Q: The target is the DKNYY domain-containing protein from Elizabethkingia anophelis.

Target sequence: MMHQTFYFSDGSSADGTTQISSGYAKDKHQVYCYDHTGKVKILKGADPKTFVSCNNGKFAKDSRYIYYYFHQIKKADPKTWKLLDLEEGYSCDAKHAFRFKTCLKNTDIATLSIYEFTDKEGYTTKFLKDKNGLFDLDGTRITEDKLKKDYA

Starting nanobody, numbered sequentially: QVQLVESGGGLVQAGGSLRLSCAVSGRSLSNYNMGWFRQAPGKEREFVATILPAVDETLYADSVKGRFTISRDTAKNMVFLQMNSLKIEDTALYYCAVGSPDTIINIRGAERYHYWGQGTQVTVSS

In silico complex, binder last:
């Protein structure tokens, strides 16, 4: 198995690492990632043996956790976790729905779906929906009428 | 439509403070990245600060670090920039900007931001 040097956005490298994606690399002991400052950090708690990138490197998982960039997604169960929408950061497991690293409260996973609204300028915003209605982007309930008014 | 309106600019002596506000109307942007940029006459627009709710982080330009603080009021759909220890070189037109919550990479780049205000002038005198 060949090692490739992981190059960070500032041109520095992490010697002896294997690049997983544009934002992640690993060696035998640790997983490395970019943080929001563009610096390379050790991804604390990550298991390099089982660590894999999910869909363009924004999400990742190992046997214990799901990650969004340099953060663990609390409460997410990697055994049942799946990505619902990469660009808007929606995911779920058997018990919870998430937006990015945030767990959404009181979601009915069995009826969960994506609701799309495209405004006049052509921007599409994606919302979570279950049998009990819509969630605004902050995870609170919102009516369809208010959503269409707010995002018009 | 989505509109960003900055306020709180003005004339202030070096060493003084100002607080800029940006009110967002037309939609809720509770998890969108919100930032401040500035442009002095004859110069390119430069990054000042951003708040990244999706990852619970902030980022500052080195030139303002320790002097400026970005914050937000989610319920009022507002973002703020507290500017302390102002210097003459802080004189610029300050823009509020909002970008997609789906990225934190290269977030200093203006191209990451979809909506922009018209700016509020900050002038720092000796």
């Amino acid at each position: 198995m060949m090692h490739q040097t992981f190059y960070f956005s500032d041109g520095s490298s992490a010697d002896g690492t294997t690049q997983i994606s544009s934002g992640y690399a690993k060696d035998k002991h640790q997983v490395y990632c970019y943080d929001h400052t563009g610096k390379v950090k050790i991804l604390k708690g990550a298991d390099p043996k089982t660590f894999v990138s999910c869909n363009n490197g924004k999400f990742a998982k190992d046997s214990r956790y799901i990650y969004y960039y340099f953060h663990q997604i609390k409460k997410a169960d990697p055994k049942t976790w799946k990505l619902l929408d990469l660009e808007e950061g929606y995911s779920c497991d058997a018990k919870h729905a998430f937006r990015f690293k945030t767990c959404l409260k009181n979601t009915d996973i069995a009826t969960l779906s994506i609701y799309e609204f495209t405004d006049k300028e052509g921007y599409t915003t994606k919302f979570l929906k279950d049998k009990n209605g819509l969630f605004d982007l902050d995870g609170t309930r919102i009516t369809e009428d208010k959503l269409k008014k707010d995002y018009a | 439509q989505v509109q960003l309106v900055e306020s709180g600019g003005g004339l202030v002596q070096a060493g003084g403070s100002l607080r800029l506000s940006c009110a967002v109307s037309g939609r809720s942007l509770s998890n969108y990245n919100m930032g401040w940029f500035r442009q002095a006459p004859g110069k390119e627009r430069e990054f000042v600060a951003t708040i990244l709710p999706a990852v619970d982080e902030t980022l500052y330009a080195d030139s303002v670090k320790g002097r400026f603080t970005i914050s937000r009021d989610t319920a009022k759909n507002m973002v703020f920039l507290q500017m302390n220890s102002l210097k003459i070189e802080d004189t610029a037109l300050y823009y509020c900007a909002v970008g997609s919550p789906d990225t934190i990479i290269n977030i200093r780049g203006a191209e990451r931001y979809h909506y922009w205000g018209q700016g509020t002038q900050v002038t720092v005198s000796s």

All structures and outcomes here are computed, with no experiment behind them. What do the substitutions S30K and R108V do?

A: This variant is far superior by the score and becomes the parent sequence. In CDR1, S30 only grazes the target's L137 and D138, whereas K30 rests against L137 and forms a salt bridge with D136. In CDR3, V108 gives up arginine's hydrogen bond to the target's T37 backbone. A positive charge plausibly suits the acidic patch, though either substitution could drive the gain.

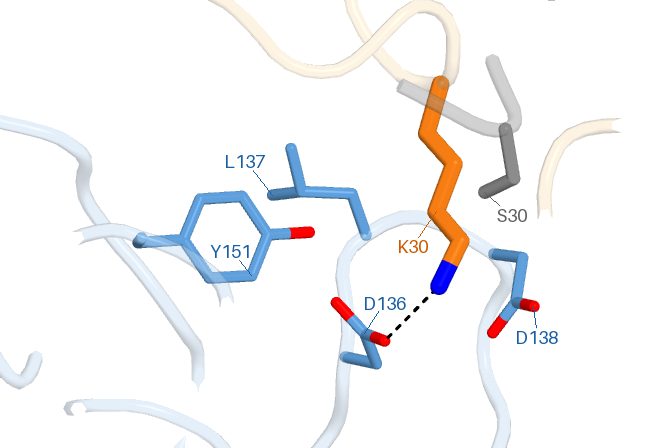
S30K beside target D136, L137 and D138, with the old side chain gray, the new one orange and target residues blue. In every panel, a dashed line is a polar contact in that particular model; the discussion ignores those that don't recur across predictions.

Q: What about P101A with I105V, both in CDR3?

A: The pair is predicted to be tolerated, with no real change, so the parent stays. Alanine, like proline, just brushes the target's Y68 and F100. I105 touches three target aromatics, Y34, Y69 and F70, and the shorter valine loses F70.

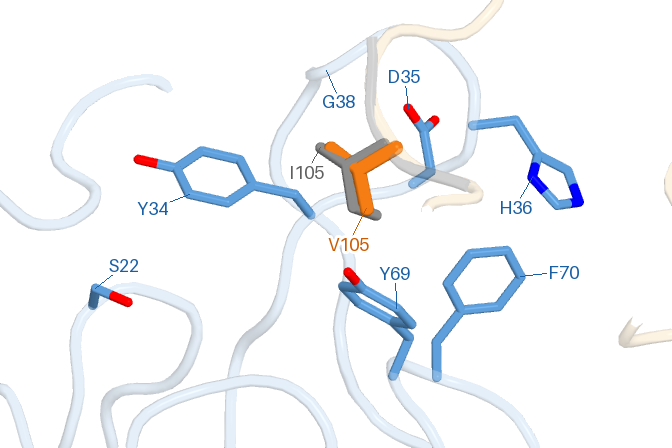
I105V near target Y34, Y69 and F70.

Q: And I105V with N31L in CDR1?

A: That variant is inferior by the score and is set aside. Leucine keeps contact with the target's L137 but cannot make asparagine's hydrogen bond to R99, and valine again misses F70. The two losses may add up.

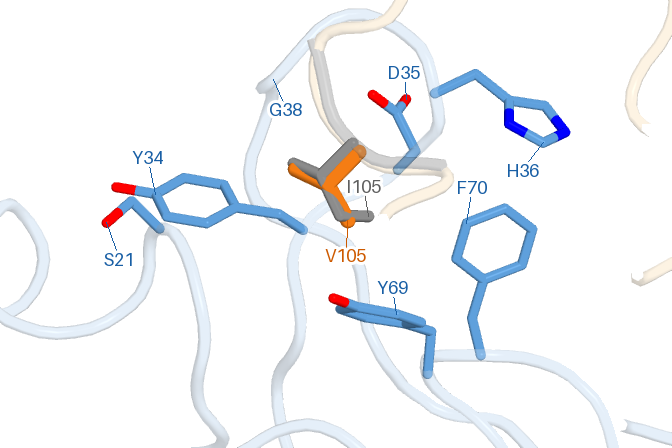
I105V with target Y34, H36, Y69 and F70.

Q: How do L59Y in CDR2 and I105Y fare?

A: They are predicted to be severely damaging. Position 59 touches the target's H36 either way. Y105 keeps the target's Y34 and Y69 but trades F70 for G23, hydrogen bonding to its backbone. A ring may be too bulky at one or both positions.

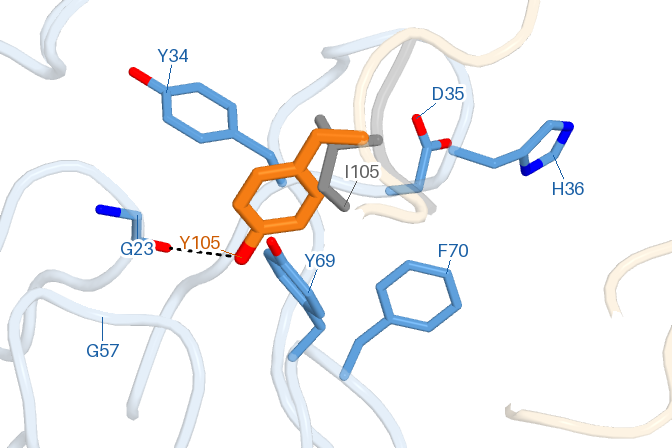
I105Y among target G23, Y34, Y69 and F70.

Q: What if N31L comes with G109R in CDR3?

A: This combination is predicted to be advantageous and becomes the parent sequence. L31 gives up the hydrogen bond to the target's R99, but now reaches T125 and Y151 as well as L137, a largely nonpolar setting suited to leucine. Neither residue at 109 makes a lasting target contact. Since N31L also appears in an inferior variant, it cannot take sole credit.

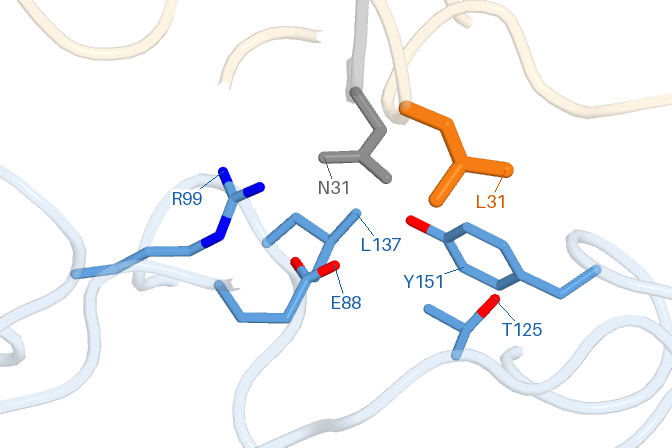
N31L near target R99, T125, L137 and Y151.

Q: What follows from S28G, D102G, I104F and I105N?

A: The variant is far inferior by the score, and its placement on the target is uncertain. In the parent, S28 touches the target's Y151, D102 forms a salt bridge with K58, and the two isoleucines cover H36, Y34, Y69 and F70. Disturbing so many contacts together probably unsettles the interface, but no single cause stands out.

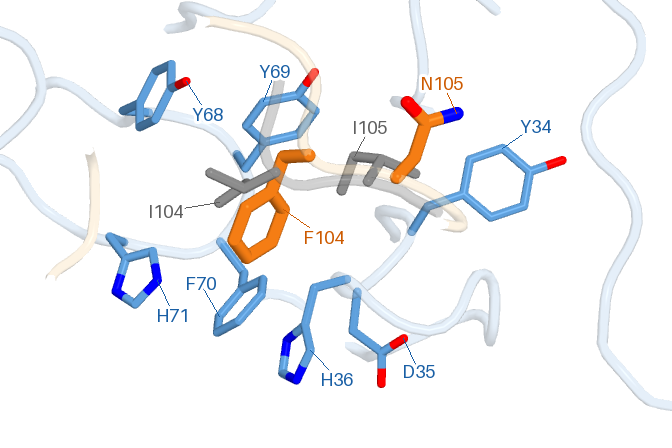
I104F and I105N by target Y34, H36, Y69 and F70.

Q: How about S28N and Y32F in CDR1, plus G99V and P101A in CDR3?

A: By the score this variant is superior, and all four are carried forward. N28 keeps serine's contact with the target's Y151, and its amide adds a hydrogen bond to the D150 backbone. A101 settles against the target's F100, which proline only skims. Binder positions 32 and 99 have no consistent target contact before or after. The new contacts may help, but no substitution is isolated.

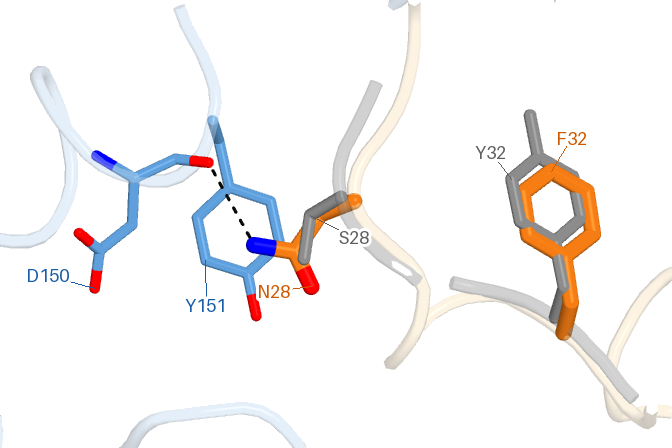
S28N and Y32F, with target D150 and Y151.

Q: What do R27K in CDR1 and D102N do?

A: They are predicted to be tolerated without gain, leaving the parent in place. Lysine lies against the target's Y123 as arginine does. N102 loses the salt bridge to the target's K58 but hydrogen bonds to E87, still contacting Y68 and F100. One polar interaction seems to compensate for the other.

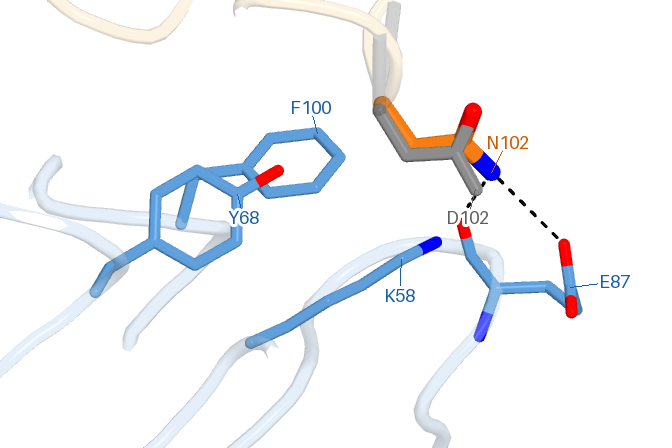
D102N amid target K58, Y68, E87 and F100.

Q: And L52N in CDR2 with N106T in CDR3?

A: Heavy damage is predicted, with no reliable placement of the nanobody. Both parent residues meet the target's H36, L52 through its nonpolar side chain and N106 through a backbone hydrogen bond. Asparagine may cover the ring poorly, or branched threonine may distort the loop.

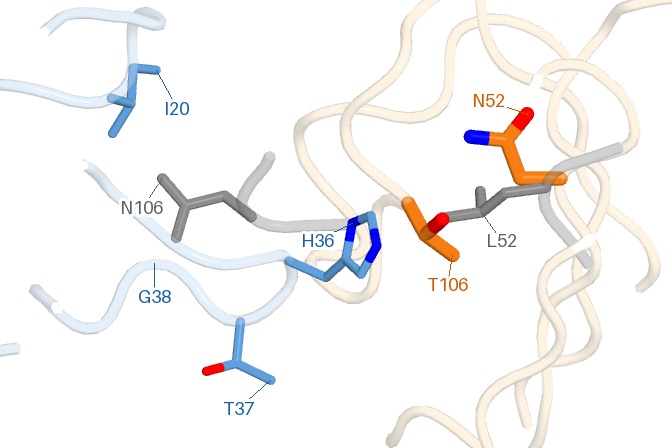
L52N and N106T near target H36, with the variant laid onto the parent's pose.

Q: What happens with I104K and R112H in CDR3?

A: The score makes this variant far inferior. I104 nestles among the target's H36, Y68 and Y69, with a backbone hydrogen bond to H36, while K104 retains only a glancing contact with Y69. Position 112 stays clear of the target in both forms, so a charge in this aromatic site is the likelier cause.

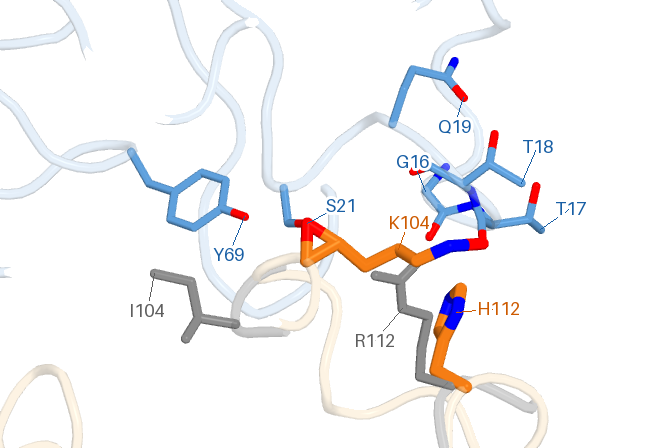
I104K and R112H, with target T18, Q19, S21 and Y69 and the parent laid onto the new pose.

Q: What of N28Y with I107S in CDR3?

A: This pair is predicted to be damaging. Y28 still touches the target's Y151 but lacks the hydrogen bond to D150. S107 preserves the backbone pairing with the target's H36, though the binder's I104 loses its hold on that histidine. Either loss could matter.

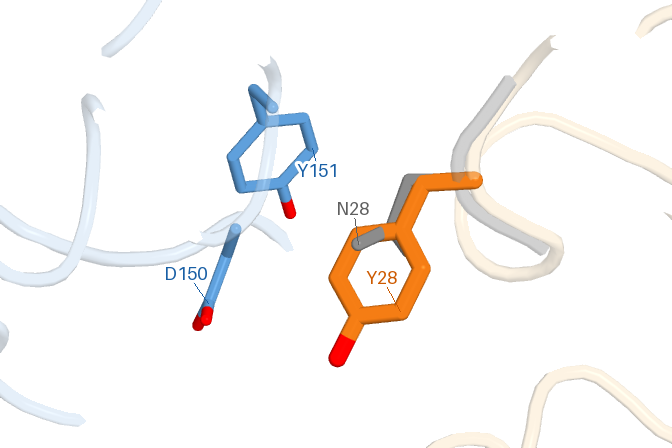
N28Y beside target D150 and Y151.

Q: How does L29I in CDR1 do with I105V?

A: The score is essentially unchanged, and the parent is kept. Neither residue at 29 engages the target consistently. V105 keeps only Y69 of its three target aromatics, while the binder's I107 gains contact with H36, perhaps offsetting that.

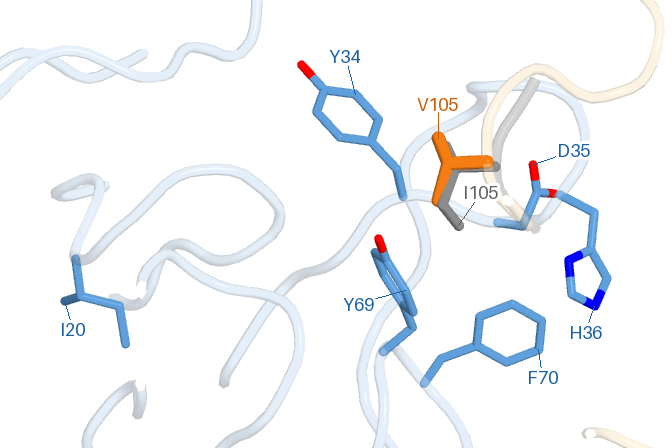
I105V alongside target Y34, H36, Y69 and F70.

Q: And two histidines, L31H and I105H?

A: The result is inferior by the score. H31 keeps the target's L137, adds Y123, T125 and Y151, and hydrogen bonds to T125, while H105 loses F70. The extra contacts bring no net benefit, possibly because these sites prefer less polar side chains.

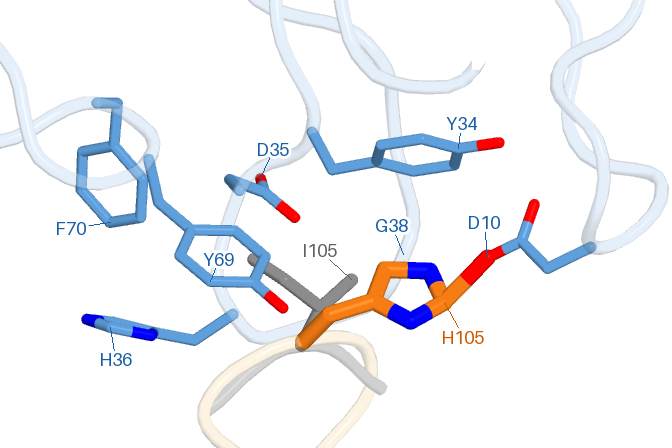
I105H near target Y34, Y69 and F70.

Q: What about G26E in CDR1 with I104V?

A: Together they are predicted to be very damaging. V104 keeps the backbone hydrogen bond to the target's H36 and the contact with Y69, but no longer fits against H36 and Y68. Valine may underfill the site. Position 26 has no persistent target contact either way, although replacing glycine could strain its loop.

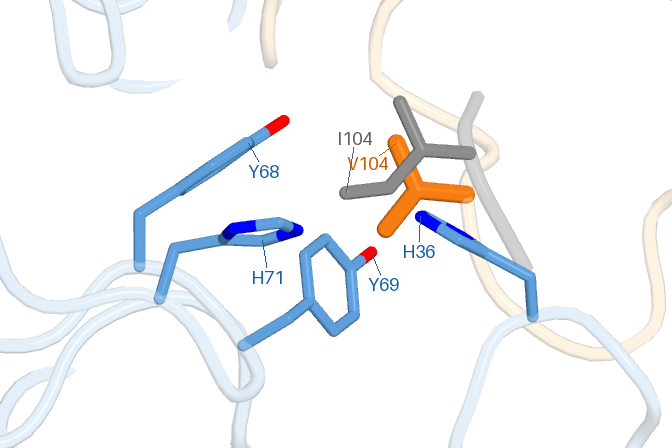
I104V facing target H36, Y68 and Y69.

Q: What do N28S, K30R, V55I in CDR2 and N106G do?

A: This variant is inferior by the score and is not kept. S28 loses the hydrogen bond to the target's D150. R30 bridges only to the target's D138, where lysine also reaches D136, though it adds a backbone hydrogen bond to R99. I55 exchanges the target's K101 for F70. G106 keeps its backbone pairing with the target's H36, but binder L52 and I104 lose that residue. The cost may be shared.

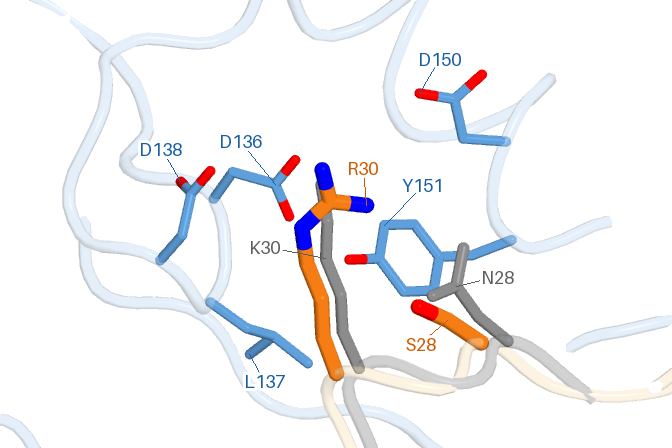
K30R and N28S with target D136, L137, D138, D150 and Y151.

Q: Which design is best overall?

A: The one carrying S28N, S30K, N31L, Y32F, G99V, P101A, R108V and G109R. It is far superior to the start by the score, with a confidently predicted interface.

Final sequence: QVQLVESGGGLVQAGGSLRLSCAVSGRNLKLFNMGWFRQAPGKEREFVATILPAVDETLYADSVKGRFTISRDTAKNMVFLQMNSLKIEDTALYYCAVVSADTIINIVRAERYHYWGQGTQVTVSS

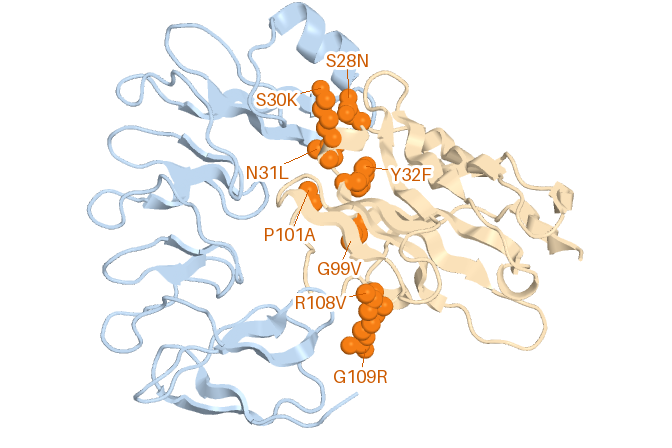
The final complex, with the target pale blue, the binder pale orange and side chains that differ from the start as orange spheres.

Q: What does this target want from a binder?

A: The predictions favor nonpolar side chains around the target's H36 and its aromatic neighbors Y34, Y68, Y69 and F70. Binder I104 and I105 fill this region, L52, V55 and L59 flank it, and the backbones of 106 and 107 pair with H36. Nearby, binder 102 suits aspartate or asparagine, between the target's K58 and E87.

In CDR1, they favor lysine at 30 for the target's D136 and D138, leucine at 31 against L137, and asparagine at 28 for the D150 backbone.

They argue against a charge or a change of size at binder 104, rings or polar residues at 105, and disturbing the contacts around H36, while valine at 105 is sometimes tolerated. Every variant combines substitutions, so these preferences remain inferences.